The target is a PIN domain nuclease from Streptacidiphilus jiangxiensis, a component of a toxin-antitoxin system. The site combines hydrophobic helix residues (F18, V19, L61, L65, L68) with acidic ones (D21, E29, D64), alongside a loop carrying Y54, Q55 and R56.

Target sequence: MTSSSLRAVPDASAVLAFVFDEQGAHAVEQLLPVSAIGTDNLTEVLVRCHARGYQRTGQELAADLQALGLQVVNGTTADQAARAAELVHLSKLEKDKHNGRTLARGDGQALALAERLGLPVVTGDTLWTELQHLVQVQIALFR

The binder is a nanobody, starting from this sequence: DVQLVESGGGLVQPGGSLRLSCAASESIFGKGAMAWYRQGPGEQRELVAVILSTGGTNYADSVKGRFTISRDNAKNMVYLLMSNLRPEDTAVYYCNRFAREPWGQGTQVTVSS

In silico complex, binder last:
């Protein structure tokens, strides 16, 4: 499955909002055909779907998301891994400015993938917009 | 409570056509993506066609070029026009909102010579 034009990297919160029809699901739906996600973030989506009682298997849900056009990017470069770790670290250095909130490992991975692809990241987490100065791509809220 | 009703299935010869219909309640239909799934004997349900609220469509490779999904938002209806049917298209067909509960009872399509 190939997409000739990618336009966004959604984080797990965005994909979950679509799966569970939360506020902003319609906006995420429109982006999925032109979106890319890394395998680590896909794993997070599947884990959180199971935790919320979603009854299809992870394999079935992953197939359904790809059928909507979501492109799964396999593999992480060493530069991506290093950048993800750096972003998590930098967020911890600023945690007092953000009420103790920091980026999780998966958040850093989504941001690093977006930077590598030169694409905006789409999230429901307002912390990320407070960290815009740390990242090289546009951060957008889907809700 | 049954709020998805699939219809239009039946017995058809190879090469034939069928048009499946799905009536959904307003609460299930919504304005989001709708899809057709199918489940053959001993198989898992597989997605065969999806239509986004914007009208964009995508198809499984096995049906691309032969099946057409469409929607009528005013009537809360989703359709699947199936052409050039093959025996391997034999399955129970379901419509759904991205594999969410509840499922309807489905409609049987049987393609046999």
């Amino acid at each position: 499955m190939t997409s000739s034009s990618l336009r966004a990297v959604p984080d797990a919160s965005a994909v979950l909002a679509f799966v569970f029809d939360e506020q902003g699901a319609h906006a995420v739906e429109q982006l999925l055909p032109v979106s890319a996600i890394g395998t680590d973030n896909l794993t997070e989506v599947l884990v959180r779907c199971h935790a919320r009682g979603y009854q299809r298997t992870g394999q079935e849900l992953a197939a359904d998301l790809q059928a909507l056009g979501l492109q799964v990017v396999n593999g992480t470069t060493a530069d991506q891994a290093a950048r993800a770790a750096e972003l998590v670290h930098l967020s911890k250095l600023e945690k007092d400015k953000h009420n103790g909130r920091t980026l999780a490992r998966g958040d850093g991975q989504a941001l690093a993938l977006a930077e590598r692809l030169g694409l905006p990241v789409v999230t429901g987490d307002t912390l990320w917009t407070e960290l815009q100065h740390l990242v090289q791509v546009q951060i957008a809220l889907f809700r | 409570d049954v709020q998805l009703v699939e219809s239009g299935g039946g017995l058809v010869q190879p090469g034939g056509s069928l048009r499946l219909s799905c009536a959904a309640s307003e609460s299930i239909f919504g304005k989001g993506a709708m899809a057709w799934y199918r489940q053959g004997p001993g198989e898992q349900r597989e997605l065969v066609a999806v239509i986004l609220s914007t009208g964009g469509t995508n198809y499984a490779d096995s049906v691309k070029g032969r099946f057409t999904i469409s929607r009528d938002n005013a009537k809360n209806m989703v359709y699947l026009l199936m052409s050039n049917l093959r025996p391997e298209d034999t399955a129970v067909y379901y419509c759904n909102r991205f594999a969410r509960e509840p499922w309807g009872q489905g409609t049987q399509v049987t393609v046999s010579s």

Numbering runs sequentially along each chain, not by an antibody scheme. All structures and binding changes here are computed, with nothing measured at the bench. Each design is made from, and compared with, the best one so far, which I call the template.

The first design combines G32L in CDR1 with L52F and S53R in CDR2. In the template, G32 grazes target E29, L52 packs against it, and S53 hydrogen bonds to both E29 and H26. The predicted effect is strongly negative, and no reliable binding pose emerges. Three larger side chains may crowd the area around E29, though their effects can't be separated.

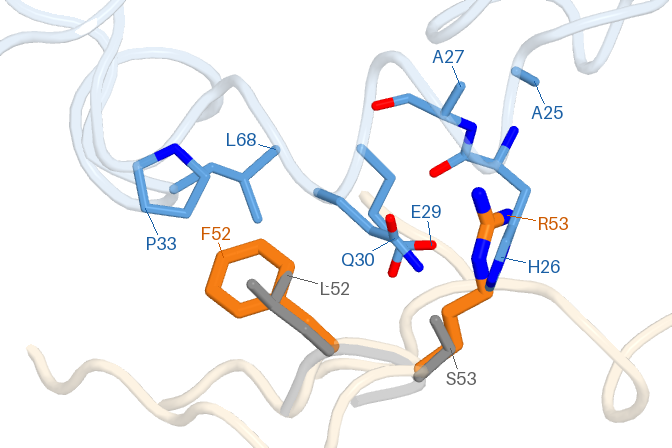
L52F and S53R laid onto the template's pose near target H26, E29 and Q30, with old side chains gray, new ones orange and target residues blue. Dashes in these pictures mark polar contacts in a single prediction; the discussion ignores those that don't recur across predictions.

Next come K31R and T54D. K31 only brushes target H26 and E29, while T54 rests against Q30. Computed binding is essentially unchanged, so the template stays. R31 forms a salt bridge with target D21, and D54 makes little contact with Q30. A gain and a loss may cancel, or neither may matter much.

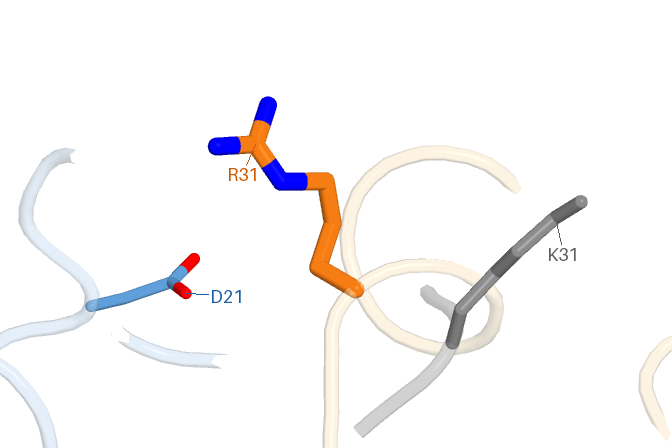
K31R with target D21.

S53D and R97N replace the serine bonded to target H26 and E29 and the CDR3 arginine that pairs with target D21. Predicted binding is weaker, and the pose is uncertain. Aspartate would face the like charge of E29, and neutral asparagine cannot form a salt bridge, so either could be responsible.

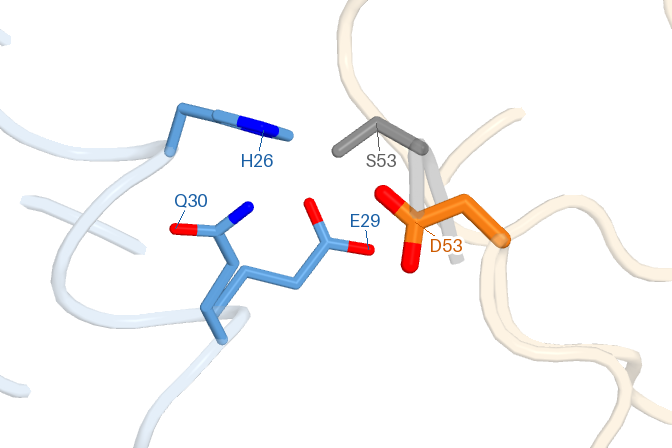
S53D beside target H26, E29 and Q30.

Another design carries L52Q, S53T and F98Y. L52 and S53 both contact target E29, while F98 sits among F18, L61, D64, L65 and L68 and makes a backbone hydrogen bond to Y54. It scores far below the template, with no dependable placement. An added hydroxyl may suit that largely hydrophobic patch poorly, but the CDR2 replacements could equally be the cause.

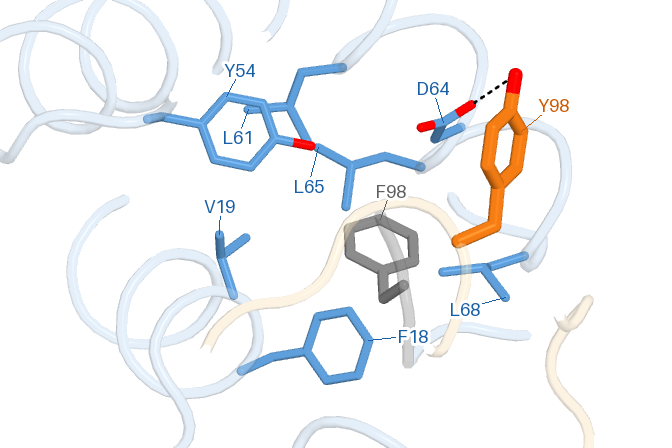
F98Y among target F18, Y54, L61, D64, L65 and L68.

K31R is then paired with G32K, at positions that only skim the target around H26 and E29. Computed binding goes up, and this becomes the template. R31 has a backbone hydrogen bond to target H26, and K32 lies against D21 and forms a salt bridge with it. A long, positive side chain reaching that acid is a plausible explanation, although G32K is not tested alone.

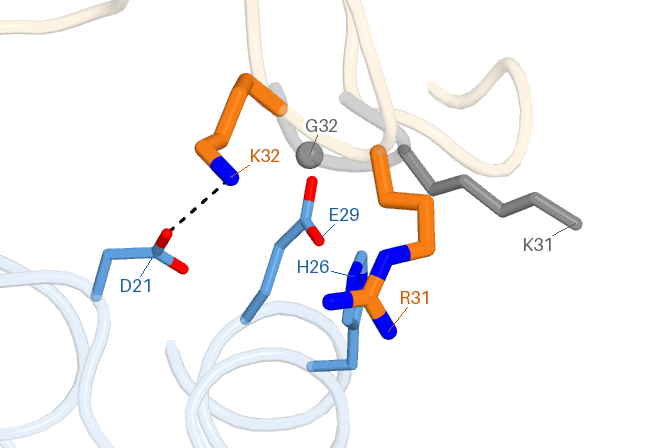
K31R and G32K with target D21, H26 and E29.

S53A and T54I alter the serine that hydrogen bonds to target E29 and a threonine now in only glancing contact with Q30. The pair is expected to reduce affinity sharply, and no clear pose is found. Alanine lacks the hydroxyl that can bond to E29, and isoleucine puts a greasy group beside polar Q30; both may contribute.

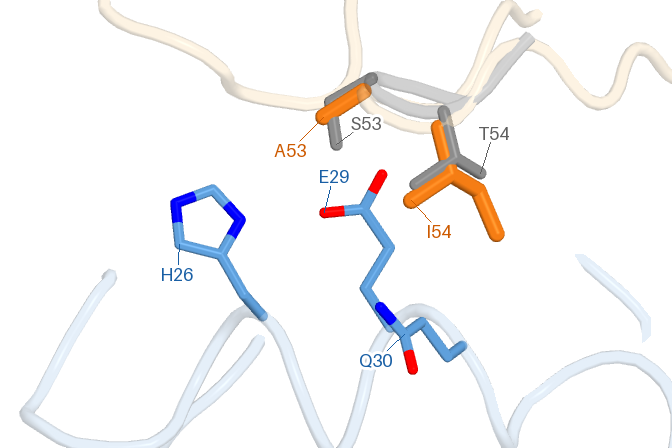
S53A and T54I near target H26, E29 and Q30.

With T54D and N58D, the residues replaced are that same threonine and an asparagine hydrogen bonded to the backbone of target A67. Predicted binding is much weaker, without a trustworthy pose. T54D was tolerated in an earlier combination, so suspicion falls on N58D. Unlike asparagine, a charged aspartate cannot donate a hydrogen bond to a backbone carbonyl.

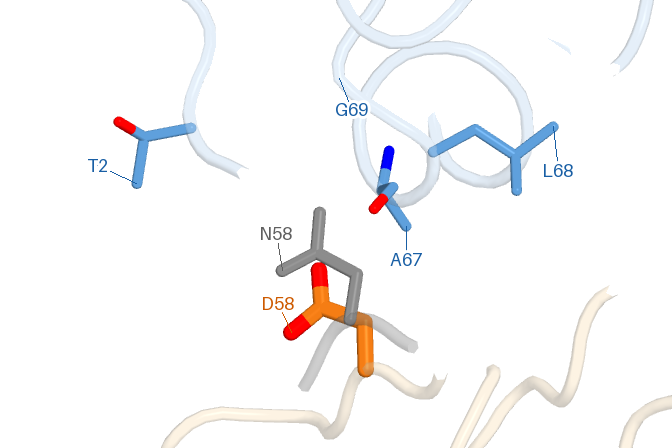
N58D beside target A67, L68 and G69.

A99V is tried alone, at a CDR3 alanine with a backbone hydrogen bond to target Y54. It scores about level with the template and is not kept. Valine retains that bond and packs against target V19, L61 and D64. Binder L52, R100 and E101 also pick up contacts, while F98 loses target L65. There seems to be room for valine, but the extra contacts bring no clear predicted benefit.

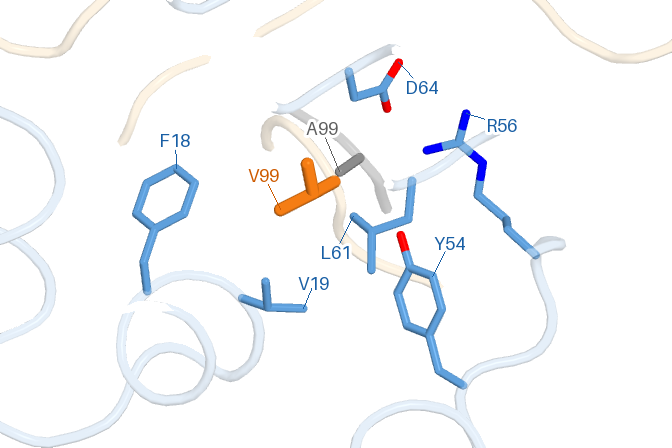
A99V with target V19, Y54, L61 and D64.

A99V next appears with V50S and T54R. V50 packs against target L68, T54 lightly touches Q30, and A99 bonds to Y54. Computed binding goes down steeply, and the pose is unresolved. Since A99V alone is neutral, the likelier causes are a small polar serine facing L68, the bulky arginine at 54, or both.

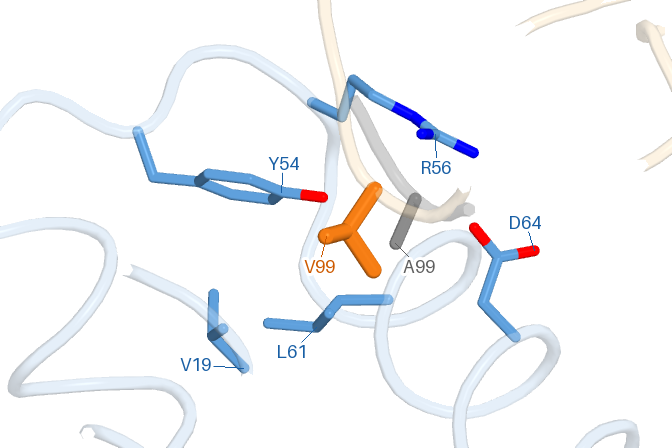
A99V near target V19, Y54, R56, L61 and D64.

R31G removes the side chain from a residue whose backbone hydrogen bonds to target H26. The predicted effect is positive, making this the new template. Glycine keeps the same bond, so the arginine side chain appears dispensable. The contacts don't explain the gain itself.

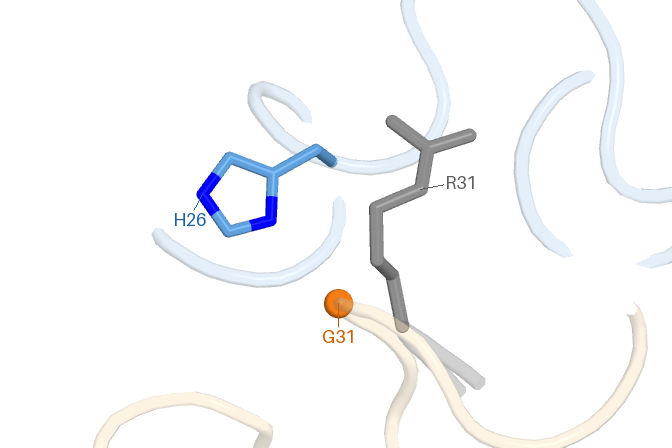
R31G beside target H26.

F98S replaces the ring nestled against target F18, D64, L65 and L68. Predicted binding is far weaker. Serine retains only L68, and binder K32, V50 and L52 lose packing too. New contacts from binder A99, R100 and W103 do not compensate. The ring probably both fills the hydrophobic patch and holds the rest of the nanobody in position.

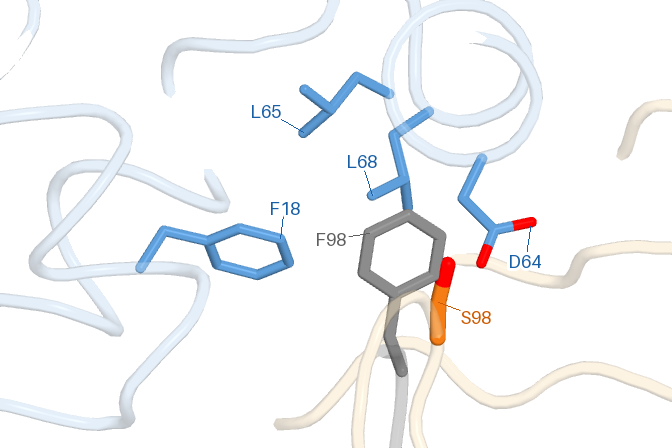
F98S with target F18, D64, L65 and L68.

L52I and N58D change the leucine lying against target E29 and the asparagine bonded to the A67 backbone. This design scores well below the template and has no convincing pose. The repeat result with N58D fits a need for a hydrogen bond donor there, though isoleucine's different branching could also hurt.

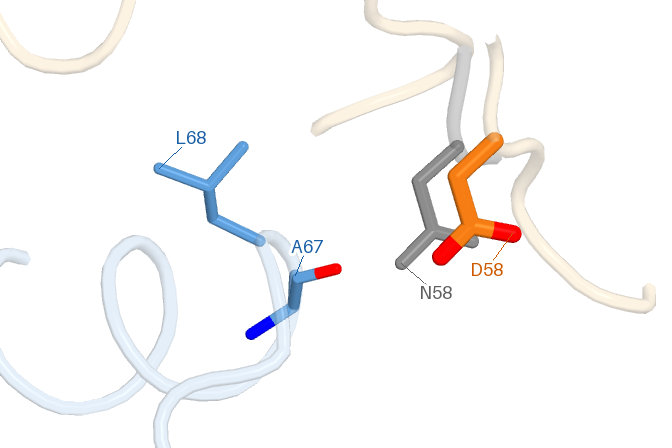
N58D next to target A67 and L68.

K32R, L52W and A99V are combined next. K32 holds the salt bridge to target D21, L52 contacts E29, and A99 bonds to Y54. The predicted effect is heavily negative, leaving the binding mode undefined. Arginine preserves the charge and valine is tolerated alone, so the bulky tryptophan is my main suspect, without ruling out K32R.

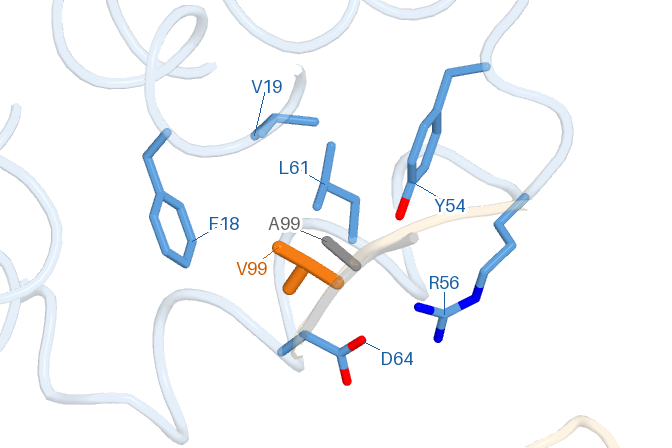
A99V shown against target F18, V19, Y54, L61 and D64.

R97Y swaps out the arginine that forms a salt bridge with target D21. Computed binding goes down substantially. Tyrosine makes only a faint contact with target R56, although binder T54 gains packing with Q30 and F98 with L61. A rigid, neutral ring probably cannot match arginine's reach, charge and hydrogen bonding near D21.

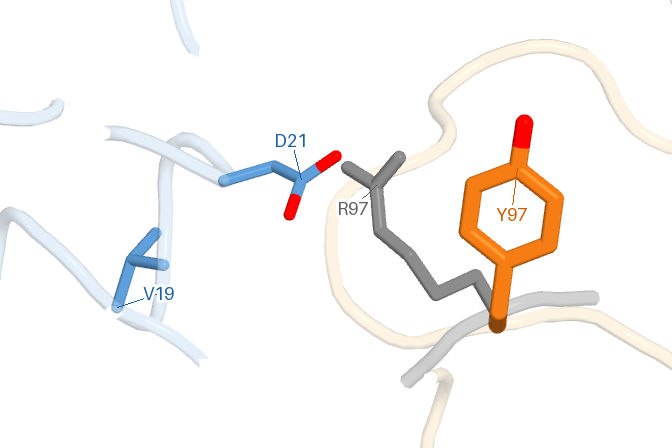
R97Y near target V19 and D21.

G31R, A99V and R100A go in together. G31 and A99 make backbone hydrogen bonds to target H26 and Y54 respectively, and R100 has no lasting contact. The combination is expected to enhance affinity and is kept. Both bonds persist, V99 packs against target V19, L61 and D64, and A100 makes no stable contact. Binder R97 trades its D21 salt bridge for hydrogen bonds to the F18 and V19 backbone, and F98 loses L65. A99V alone was neutral and glycine previously beat arginine at 31, so R100A may help CDR3 settle, but no design isolates it.

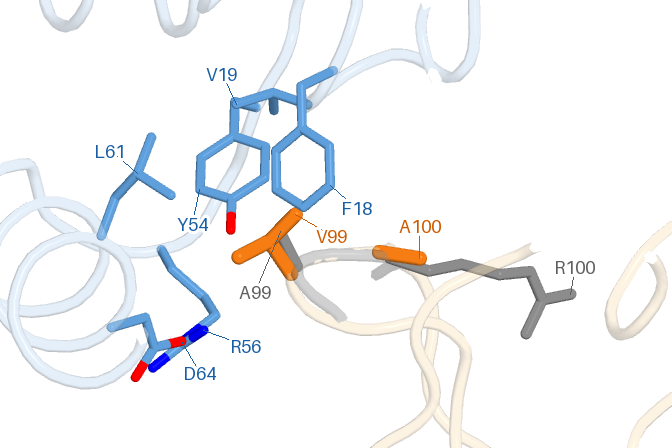
A99V and R100A with target V19, Y54, R56, L61 and D64.

That last design is the best overall, with much stronger predicted binding than the start and a confidently modelled interface. Its net replacements are K31R, G32K, A99V and R100A.

Final sequence: DVQLVESGGGLVQPGGSLRLSCAASESIFGRKAMAWYRQGPGEQRELVAVILSTGGTNYADSVKGRFTISRDNAKNMVYLLMSNLRPEDTAVYYCNRFVAEPWGQGTQVTVSS

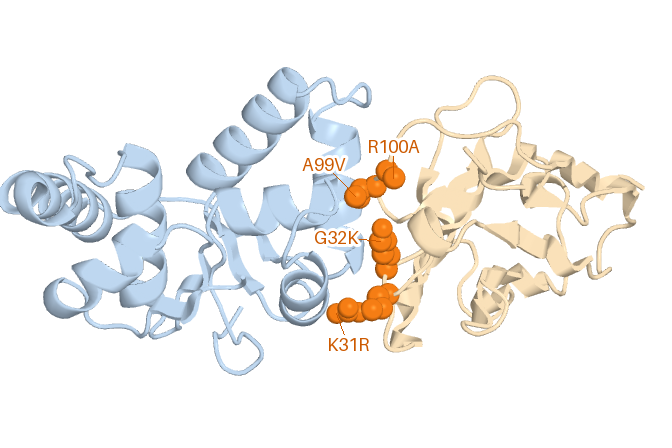
The final complex, with the target pale blue, the binder pale orange and side chains that differ from the start as orange spheres.

For this target, the predictions favor a hydrophobic center with hydrogen bond donors and positive charge around it. The clearest evidence is for binder F98, an aromatic ring against target F18 and L68, and R97, a long, positive donor near D21 and the F18 and V19 backbone. Shrinking the first to serine or making the second tyrosine is very costly in the models.

Combined replacements give less direct support for lysine at binder 32 pairing with target D21, serine at 53 bonding to E29, asparagine at 58 bonding to the A67 backbone, and moderate aliphatic side chains at 50 and 52 against L68. Position 31 works through its backbone and accepts glycine or arginine, while 99 accepts alanine or valine. Binder Y37, E101 and W103 also contact the target but are never varied. The predictions argue against bulky aromatics at 52, acids at 53 or 58, and replacing the L52 and S53 pair that faces target E29.